The target is a bacterial ArsR family transcriptional regulator.

Target sequence: MELDKLYKCLCDLQRLRILNLLKHGPLCVCHLQEILDETQVKTSKQLQYMKKLGFVSASREGIWMVYSLPAPSHPLLLANLSCLLDNTEEYPCFAEDLKKRSAILQRFADNRAECPQVVYQSSG

Starting minibinder sequence: DEEEKEMLYLLLRMVIRFLERHSGEAAEELKEYLRKNGVDTVPSIFEALAFGADLVLRVQAEEARAAQ

Predicted starting complex, target first:
Amino acid sequence: MELDKLYKCLCDLQRLRILNLLKHGPLCVCHLQEILDETQVKTSKQLQYMKKLGFVSASREGIWMVYSLPAPSHPLLLANLSCLLDNTEEYPCFAEDLKKRSAILQRFADNRAECPQVVYQSSG
Amino acid sequence: DEEEKEMLYLLLRMVIRFLERHSGEAAEELKEYLRKNGVDTVPSIFEALAFGADLVLRVQAEEARAAQ
Repeated sequence: MELDKLYKCLCDLQRLRILNLLKHGPLCVCHLQEILDETQVKTSKQLQYMKKLGFVSASREGIWMVYSLPAPSHPLLLANLSCLLDNTEEYPCFAEDLKKRSAILQRFADNRAECPQVVYQSSG
Repeated sequence: DEEEKEMLYLLLRMVIRFLERHSGEAAEELKEYLRKNGVDTVPSIFEALAFGADLVLRVQAEEARAAQ
């Protein structure tokens, strides 16, 4: 792991939000777009950049493109991400993103036709 | 550039806050590292963040063992 690639990836708020969400399980690009309130083009470009650097993985499940953290993820990546939720007073977006994630997953548990199996089960 | 440094300093503050909340000794180790090594260039901030992240891993391992 090159430190410069790691910390260049982490020095962007949108990318931190994406990584925090994926640390809690895989998500489709459409879920990430909805949570981040960004265009699909912008979200996809960030994911492609992070995938090129090796910090996210992509797989296809039917019509969905599913993103996750690589297995195994680098320990330093995970350590930095662990600090985000101790900082929610100044950066409430990290906790709010996870609330939106939970709401999305609950919605799809009620309507299984709109959810790829990997995202719903998180056990993949 | 200056925005990149500010974001990196933000990450460092998040690491310090984590360590302060979980292990005062680990927090002091990071602060001593910062006093000795400085953090005025992007590469030096990267090294400080890596040192801090290793401390986070150590604290997390200690907490995981204590919870068993």

Every structure and outcome here is computed, with nothing measured in a lab.

Problem 1. True or false: Val15→Glu with Arg17→Thr weakens the binder's predicted hold on the target.

Solution. False; predicted binding barely shifts, so the starting binder remains the working design. In its first helix, position 15 trades packing against target Cys83 for a hydrogen bond to target Tyr7. Thr17 reaches target Cys83 and Asn87, where arginine made little contact, perhaps offsetting losses nearby.

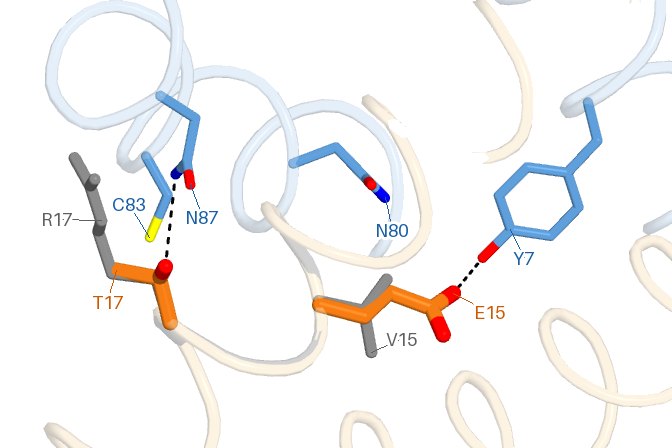
Arg17→Thr and Val15→Glu, with the old binder overlaid on the new pose, old side chains gray, new ones orange, and target Tyr7, Asn80, Cys83 and Asn87 blue. These views use one predicted model apiece and draw its polar contacts as dashes; only those that persist from model to model count as bonds in the text.

Problem 2. Following Leu8→Val and Arg17→Trp, how does the binder compare with the working design?

Solution. It is predicted to bind far worse. Val8 still meets target Cys11, but Trp17 finds no lasting partner, and binder Met14 loses contacts with target Asn87 and Tyr91. A bulky ring may suit this polar patch poorly, though either substitution could be responsible.

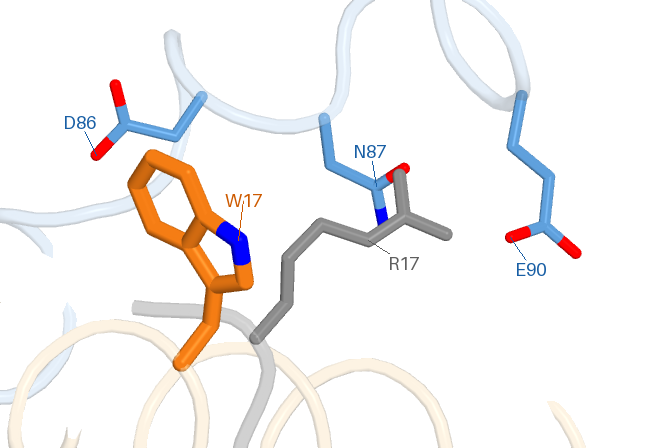
Arg17→Trp beside target Asp86, Asn87 and Glu90.

Problem 3. Weaker or stronger: the binder with Leu11→Glu and Ala50→Ile?

Solution. Weaker, by prediction. Binder Leu11 lies against target Leu10 and Leu16; glutamate gives up Leu16 for target Tyr7 and probably pays for bringing a charge among oily side chains. Ile50 keeps alanine's contact with target Leu3.

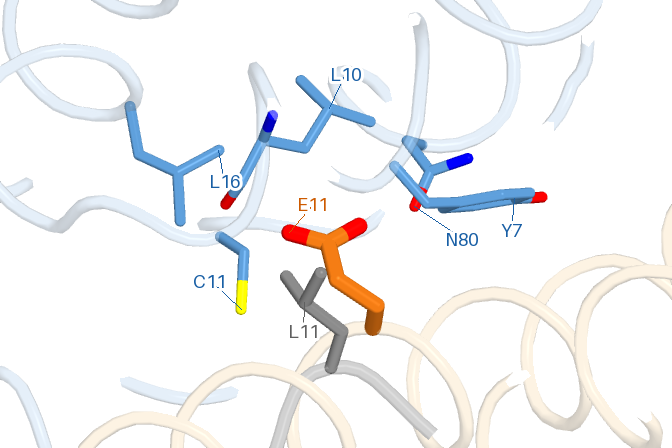
Leu11→Glu among target Tyr7, Leu10, Cys11 and Leu16.

Problem 4. Would Phe46→Leu with Ala53→Glu disrupt binding?

Solution. Yes, predicted binding falls sharply. In the binder's third helix, Phe46 spans target Leu3, Asp4 and Tyr7, while leucine reaches only Tyr7. Glu53 hydrogen-bonds to target Tyr7 and Asn80, which alanine only grazed, but binder Leu49 loses its backbone bond to that tyrosine. Reduced packing and a partly buried charge may both contribute.

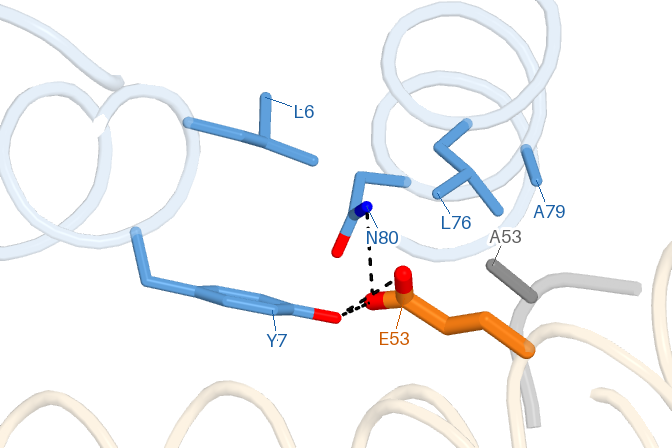
Ala53→Glu near target Tyr7, Leu76, Ala79 and Asn80.

Problem 5. True or false: Phe46→Met makes this a weaker binder.

Solution. False; it is predicted to bind more strongly and becomes the working design. Met46 retains target Asp4 and Tyr7 but loses Leu3. A flexible chain might settle more comfortably here, although the contacts alone do not explain the gain.

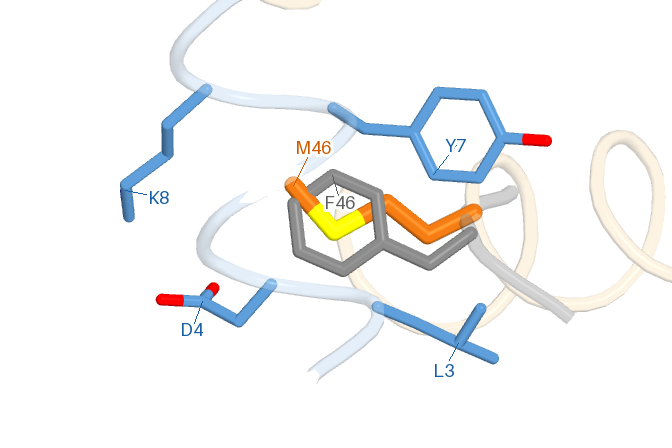
Phe46→Met beside target Leu3, Asp4, Tyr7 and Lys8.

Problem 6. Following Asp54→Asn and Gln60→Glu, how does binding compare with the working design's?

Solution. It is modelled as better, and both substitutions carry forward. Position 54 still only brushes target Leu76, and position 60 still hydrogen-bonds to target Ser82. Glutamate may accept that bond more strongly, or removing a charge near the leucine may help; this round cannot separate the two.

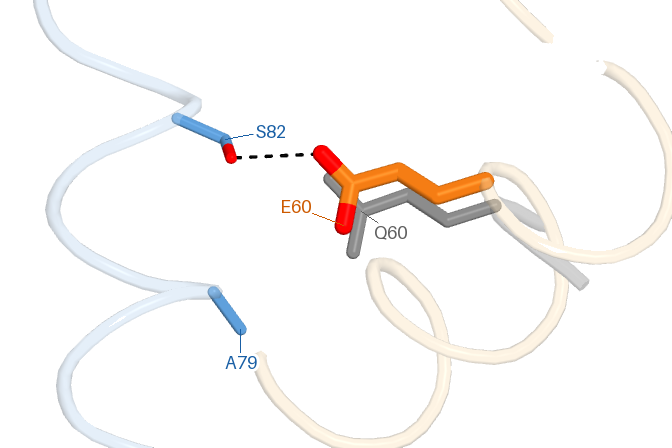
Gln60→Glu near target Ala79 and Ser82.

Problem 7. Weaker or stronger: the binder with His22→Trp and Ala50→Leu?

Solution. Predicted binding is weaker. Trp22 preserves the hydrogen bond to target Asp86, and Leu50 touches target Leu76 as well as Leu3. Binder Arg21, however, loses its bond to the backbone of target Asp86, suggesting that the added bulk shifts the fit.

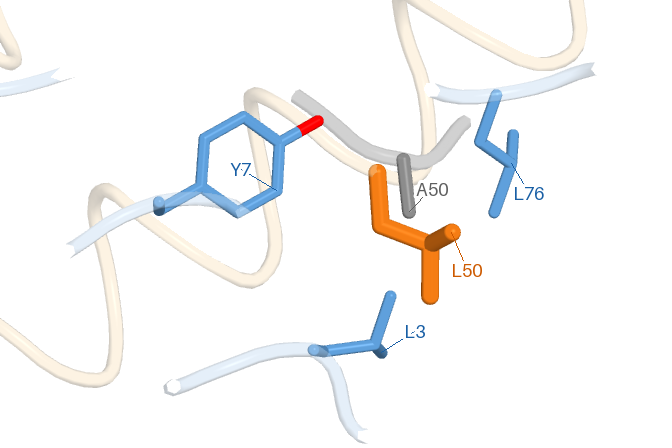
Ala50→Leu among target Leu3, Tyr7 and Leu76.

Problem 8. Would Phe18→Tyr with Leu57→Phe disrupt binding?

Solution. Yes, severely, in the prediction. Tyr18 keeps target Ser82 and Cys83 and adds Asp86, while Phe57 keeps target Pro75 but loses Ala79. Either enlarged side chain may sit poorly against this target helix.

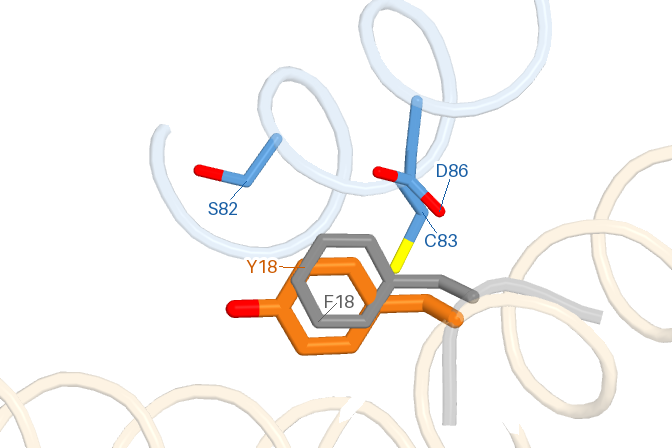
Phe18→Tyr beside target Ser82, Cys83 and Asp86.

Problem 9. True or false: Arg21→Met with Glu60→Gln weakens binding.

Solution. True, it is predicted to weaken. Met21 still touches target Asp86 but cannot reproduce arginine's salt bridge or its hydrogen bond to the backbone. Gln60 keeps the bond to target Ser82. Both substitutions remove a charge facing a polar partner, and either loss could matter.

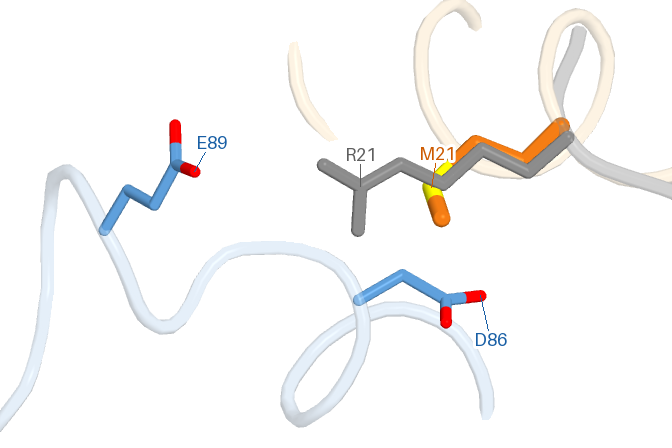
Arg21→Met near target Asp86 and Glu89.

Problem 10. Following Leu10→Gln and Leu49→Arg in the binder, how does it compare with the working design?

Solution. Its computed binding is much worse. Gln10 largely loses leucine's packing against target Tyr91. Arg49 stays against target Tyr7 and gains a hydrogen bond to target Asn80, but the backbone bond to Tyr7 passes from binder position 49 to Ala50. Crowding a charge beside that ring is a plausible cost.

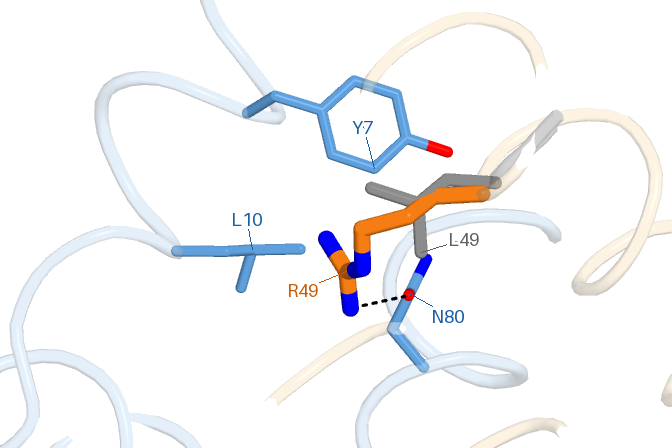
Leu49→Arg among target Tyr7, Leu10 and Asn80.

Problem 11. Weaker or stronger: the binder with Val15→Ile and Arg21→His?

Solution. Neither; predicted binding is similar, and the working design stands. Isoleucine rests against target Cys83 as valine does. His21 loses the salt bridge to target Asp86 but hydrogen-bonds to it, suggesting that a polar donor can suffice here.

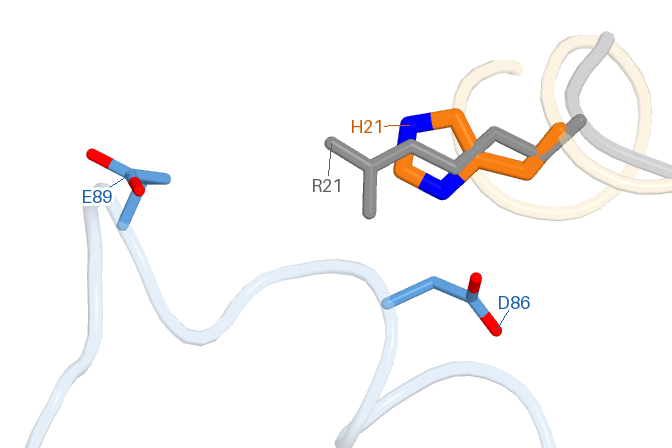
Arg21→His near target Asp86 and Glu89.

Problem 12. Would the binder substitutions Leu10→Ala and Phe18→His disrupt binding?

Solution. No, they enhance predicted binding, and both join the working design. His18 preserves the ring's packing against target Ser82 and Cys83 while adding a hydrogen bond to Asp86. Ala10 scarcely reaches target Tyr91, but binder Arg13 gains a salt bridge to target Glu90. The new polar contacts may outweigh the lost packing, though neither substitution is tested alone.

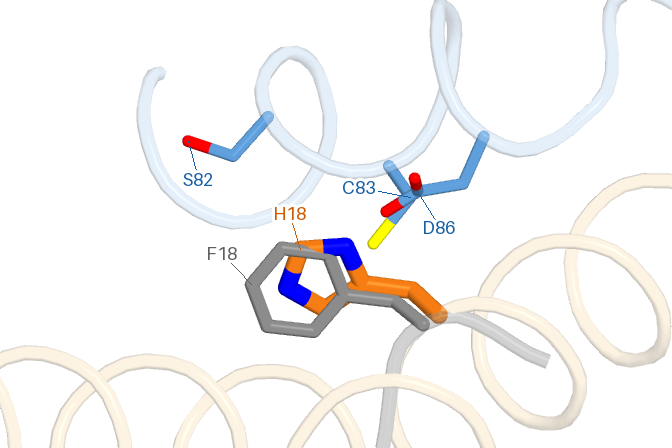
Phe18→His beside target Ser82, Cys83 and Asp86.

Problem 13. True or false: Arg17→Lys with Ala53→Trp makes a weaker binder.

Solution. True, according to the prediction. Binder Arg17 now hydrogen-bonds to target Asn87 and pairs with Glu90; lysine loses both bonds. Trp53 packs widely where alanine hardly touched, but binder Met46, Leu49 and Ala50 each lose a contact. The large ring may wedge its neighbours away from the target.

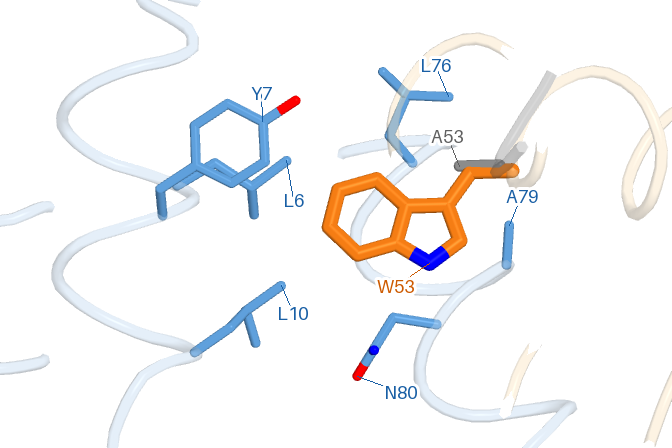
Ala53→Trp among target Leu6, Tyr7, Leu10, Leu76, Ala79 and Asn80.

Problem 14. Following Met46→Phe, how does the binder compare with the working design?

Solution. It is expected to bind comparably, so Met46 stays. Phenylalanine keeps target Asp4 and Tyr7 and adds Lys8. Methionine's earlier advantage may therefore depend on the surrounding sequence.

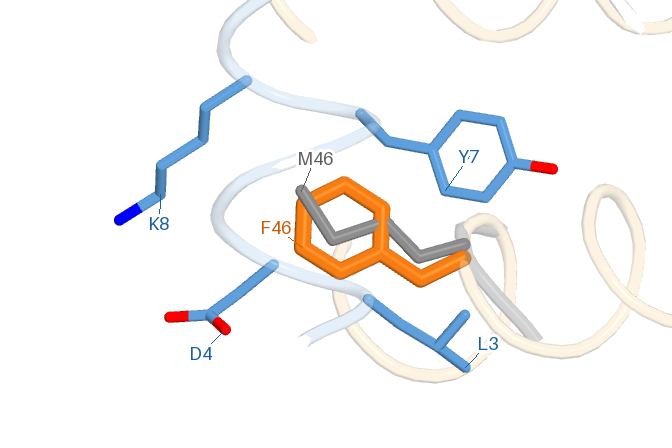
Met46→Phe beside target Leu3, Asp4, Tyr7 and Lys8.

Problem 15. Weaker or stronger: the binder with His18→Arg?

Solution. Weaker, as modelled. Arg18 keeps target Ser82 and Cys83 and replaces the hydrogen bond to Asp86 with a salt bridge. However, binder His22 loses its bond to that aspartate, and binder Met14 its backbone bond to target Asn87. The longer chain seems to disturb a shared polar network.

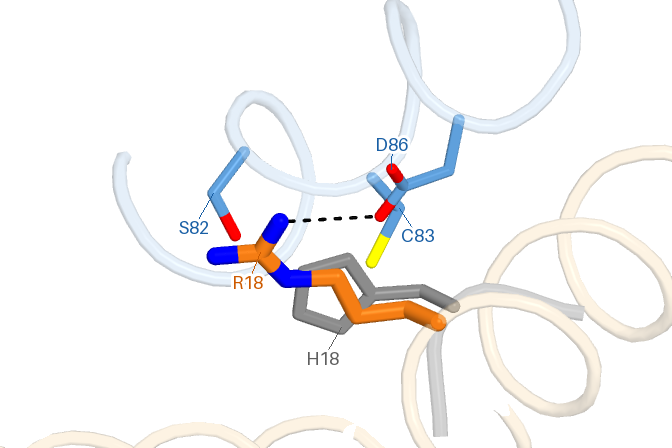
His18→Arg beside target Ser82, Cys83 and Asp86.

Problem 16. Would Glu4→Leu with Ala50→Val disrupt binding?

Solution. No, predicted binding looks undisturbed, and the working design is unchanged. Binder position 4 still meets target Cys11, and position 50 target Leu3. Making these contacts more hydrophobic brings no evident benefit.

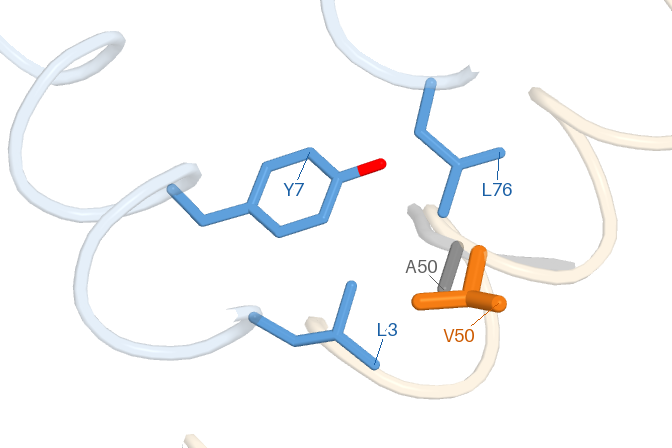
Ala50→Val among target Leu3, Tyr7 and Leu76.

Problem 17. True or false: Leu8→Ala with Glu60→Leu weakens binding.

Solution. True, computed binding declines. Ala8 is too short to keep much contact with target Cys11, and the Leu60 side chain cannot hydrogen-bond to target Ser82. Binder Met14 also loses its hold on target Asn87. Any of these losses could contribute.

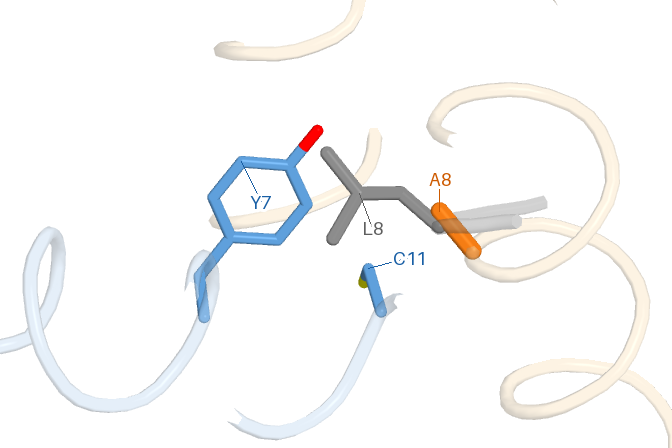
Leu8→Ala near target Tyr7 and Cys11.

Problem 18. Following Met7→Tyr and Arg21→Asp, how does the binder compare with the working design?

Solution. It is predicted to bind far worse. The binder's new tyrosine keeps target Cys11 and adds Asp12 and Leu16. Asp21, though, replaces the salt bridge to target Asp86 with a nearby like charge. Repulsion is the likelier cause, although it is not isolated here.

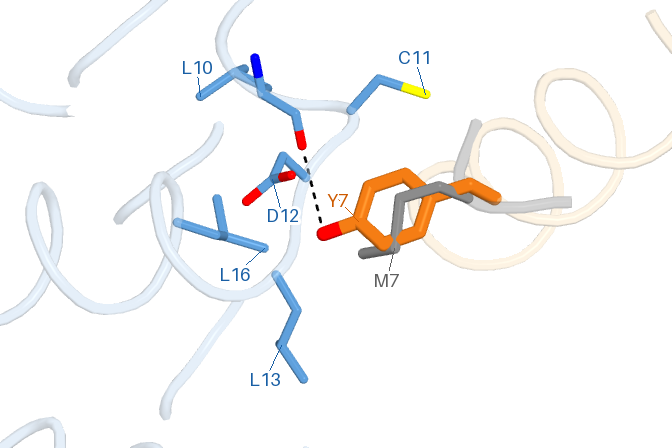
Met7→Tyr among target Cys11, Asp12, Leu13 and Leu16.

The best design comes from round 12. It carries Leu10→Ala, Phe18→His, Phe46→Met, Asp54→Asn and Gln60→Glu, and is predicted to bind far better than the start, with a confidently modelled interface.

Final sequence: DEEEKEMLYALLRMVIRHLERHSGEAAEELKEYLRKNGVDTVPSIMEALAFGANLVLRVEAEEARAAQ

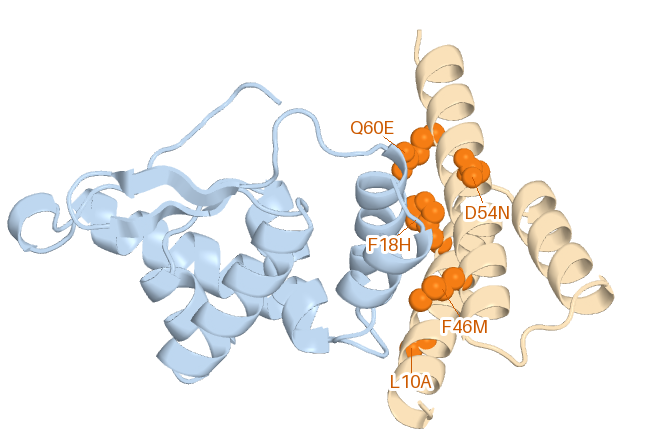
The final complex, with the target pale blue, the binder pale orange and side chains that differ from the start as orange spheres.

The predictions favor a binder that combines hydrophobic packing with a polar network. On its first helix, Met7, Leu8 and Leu11 cover target Leu10, Cys11 and Leu16, while Met14 lies against target Asn87, Tyr91 and Phe94. On its third, methionine or phenylalanine at 46 and leucine at 49 hold target Tyr7, and Val56 and Leu57 meet target Ala79.

Around target Asp86, the predictions favor hydrogen-bond donors: histidine at binder positions 18 and 22, and arginine or histidine at 21. Binder Arg13 and Arg17 pair with target Glu90, and binder Glu60 bonds to target Ser82.

Arginine at binder position 18 is disfavored on its own. Paired substitutions suggest, less certainly, keeping 50 and 53 small and avoiding charge at 11 or 49, an acid at 21, a shorter chain at 8, and bulky rings at 17 or 57. Extra contacts often fail to improve predicted binding when they cost neighbouring residues their own.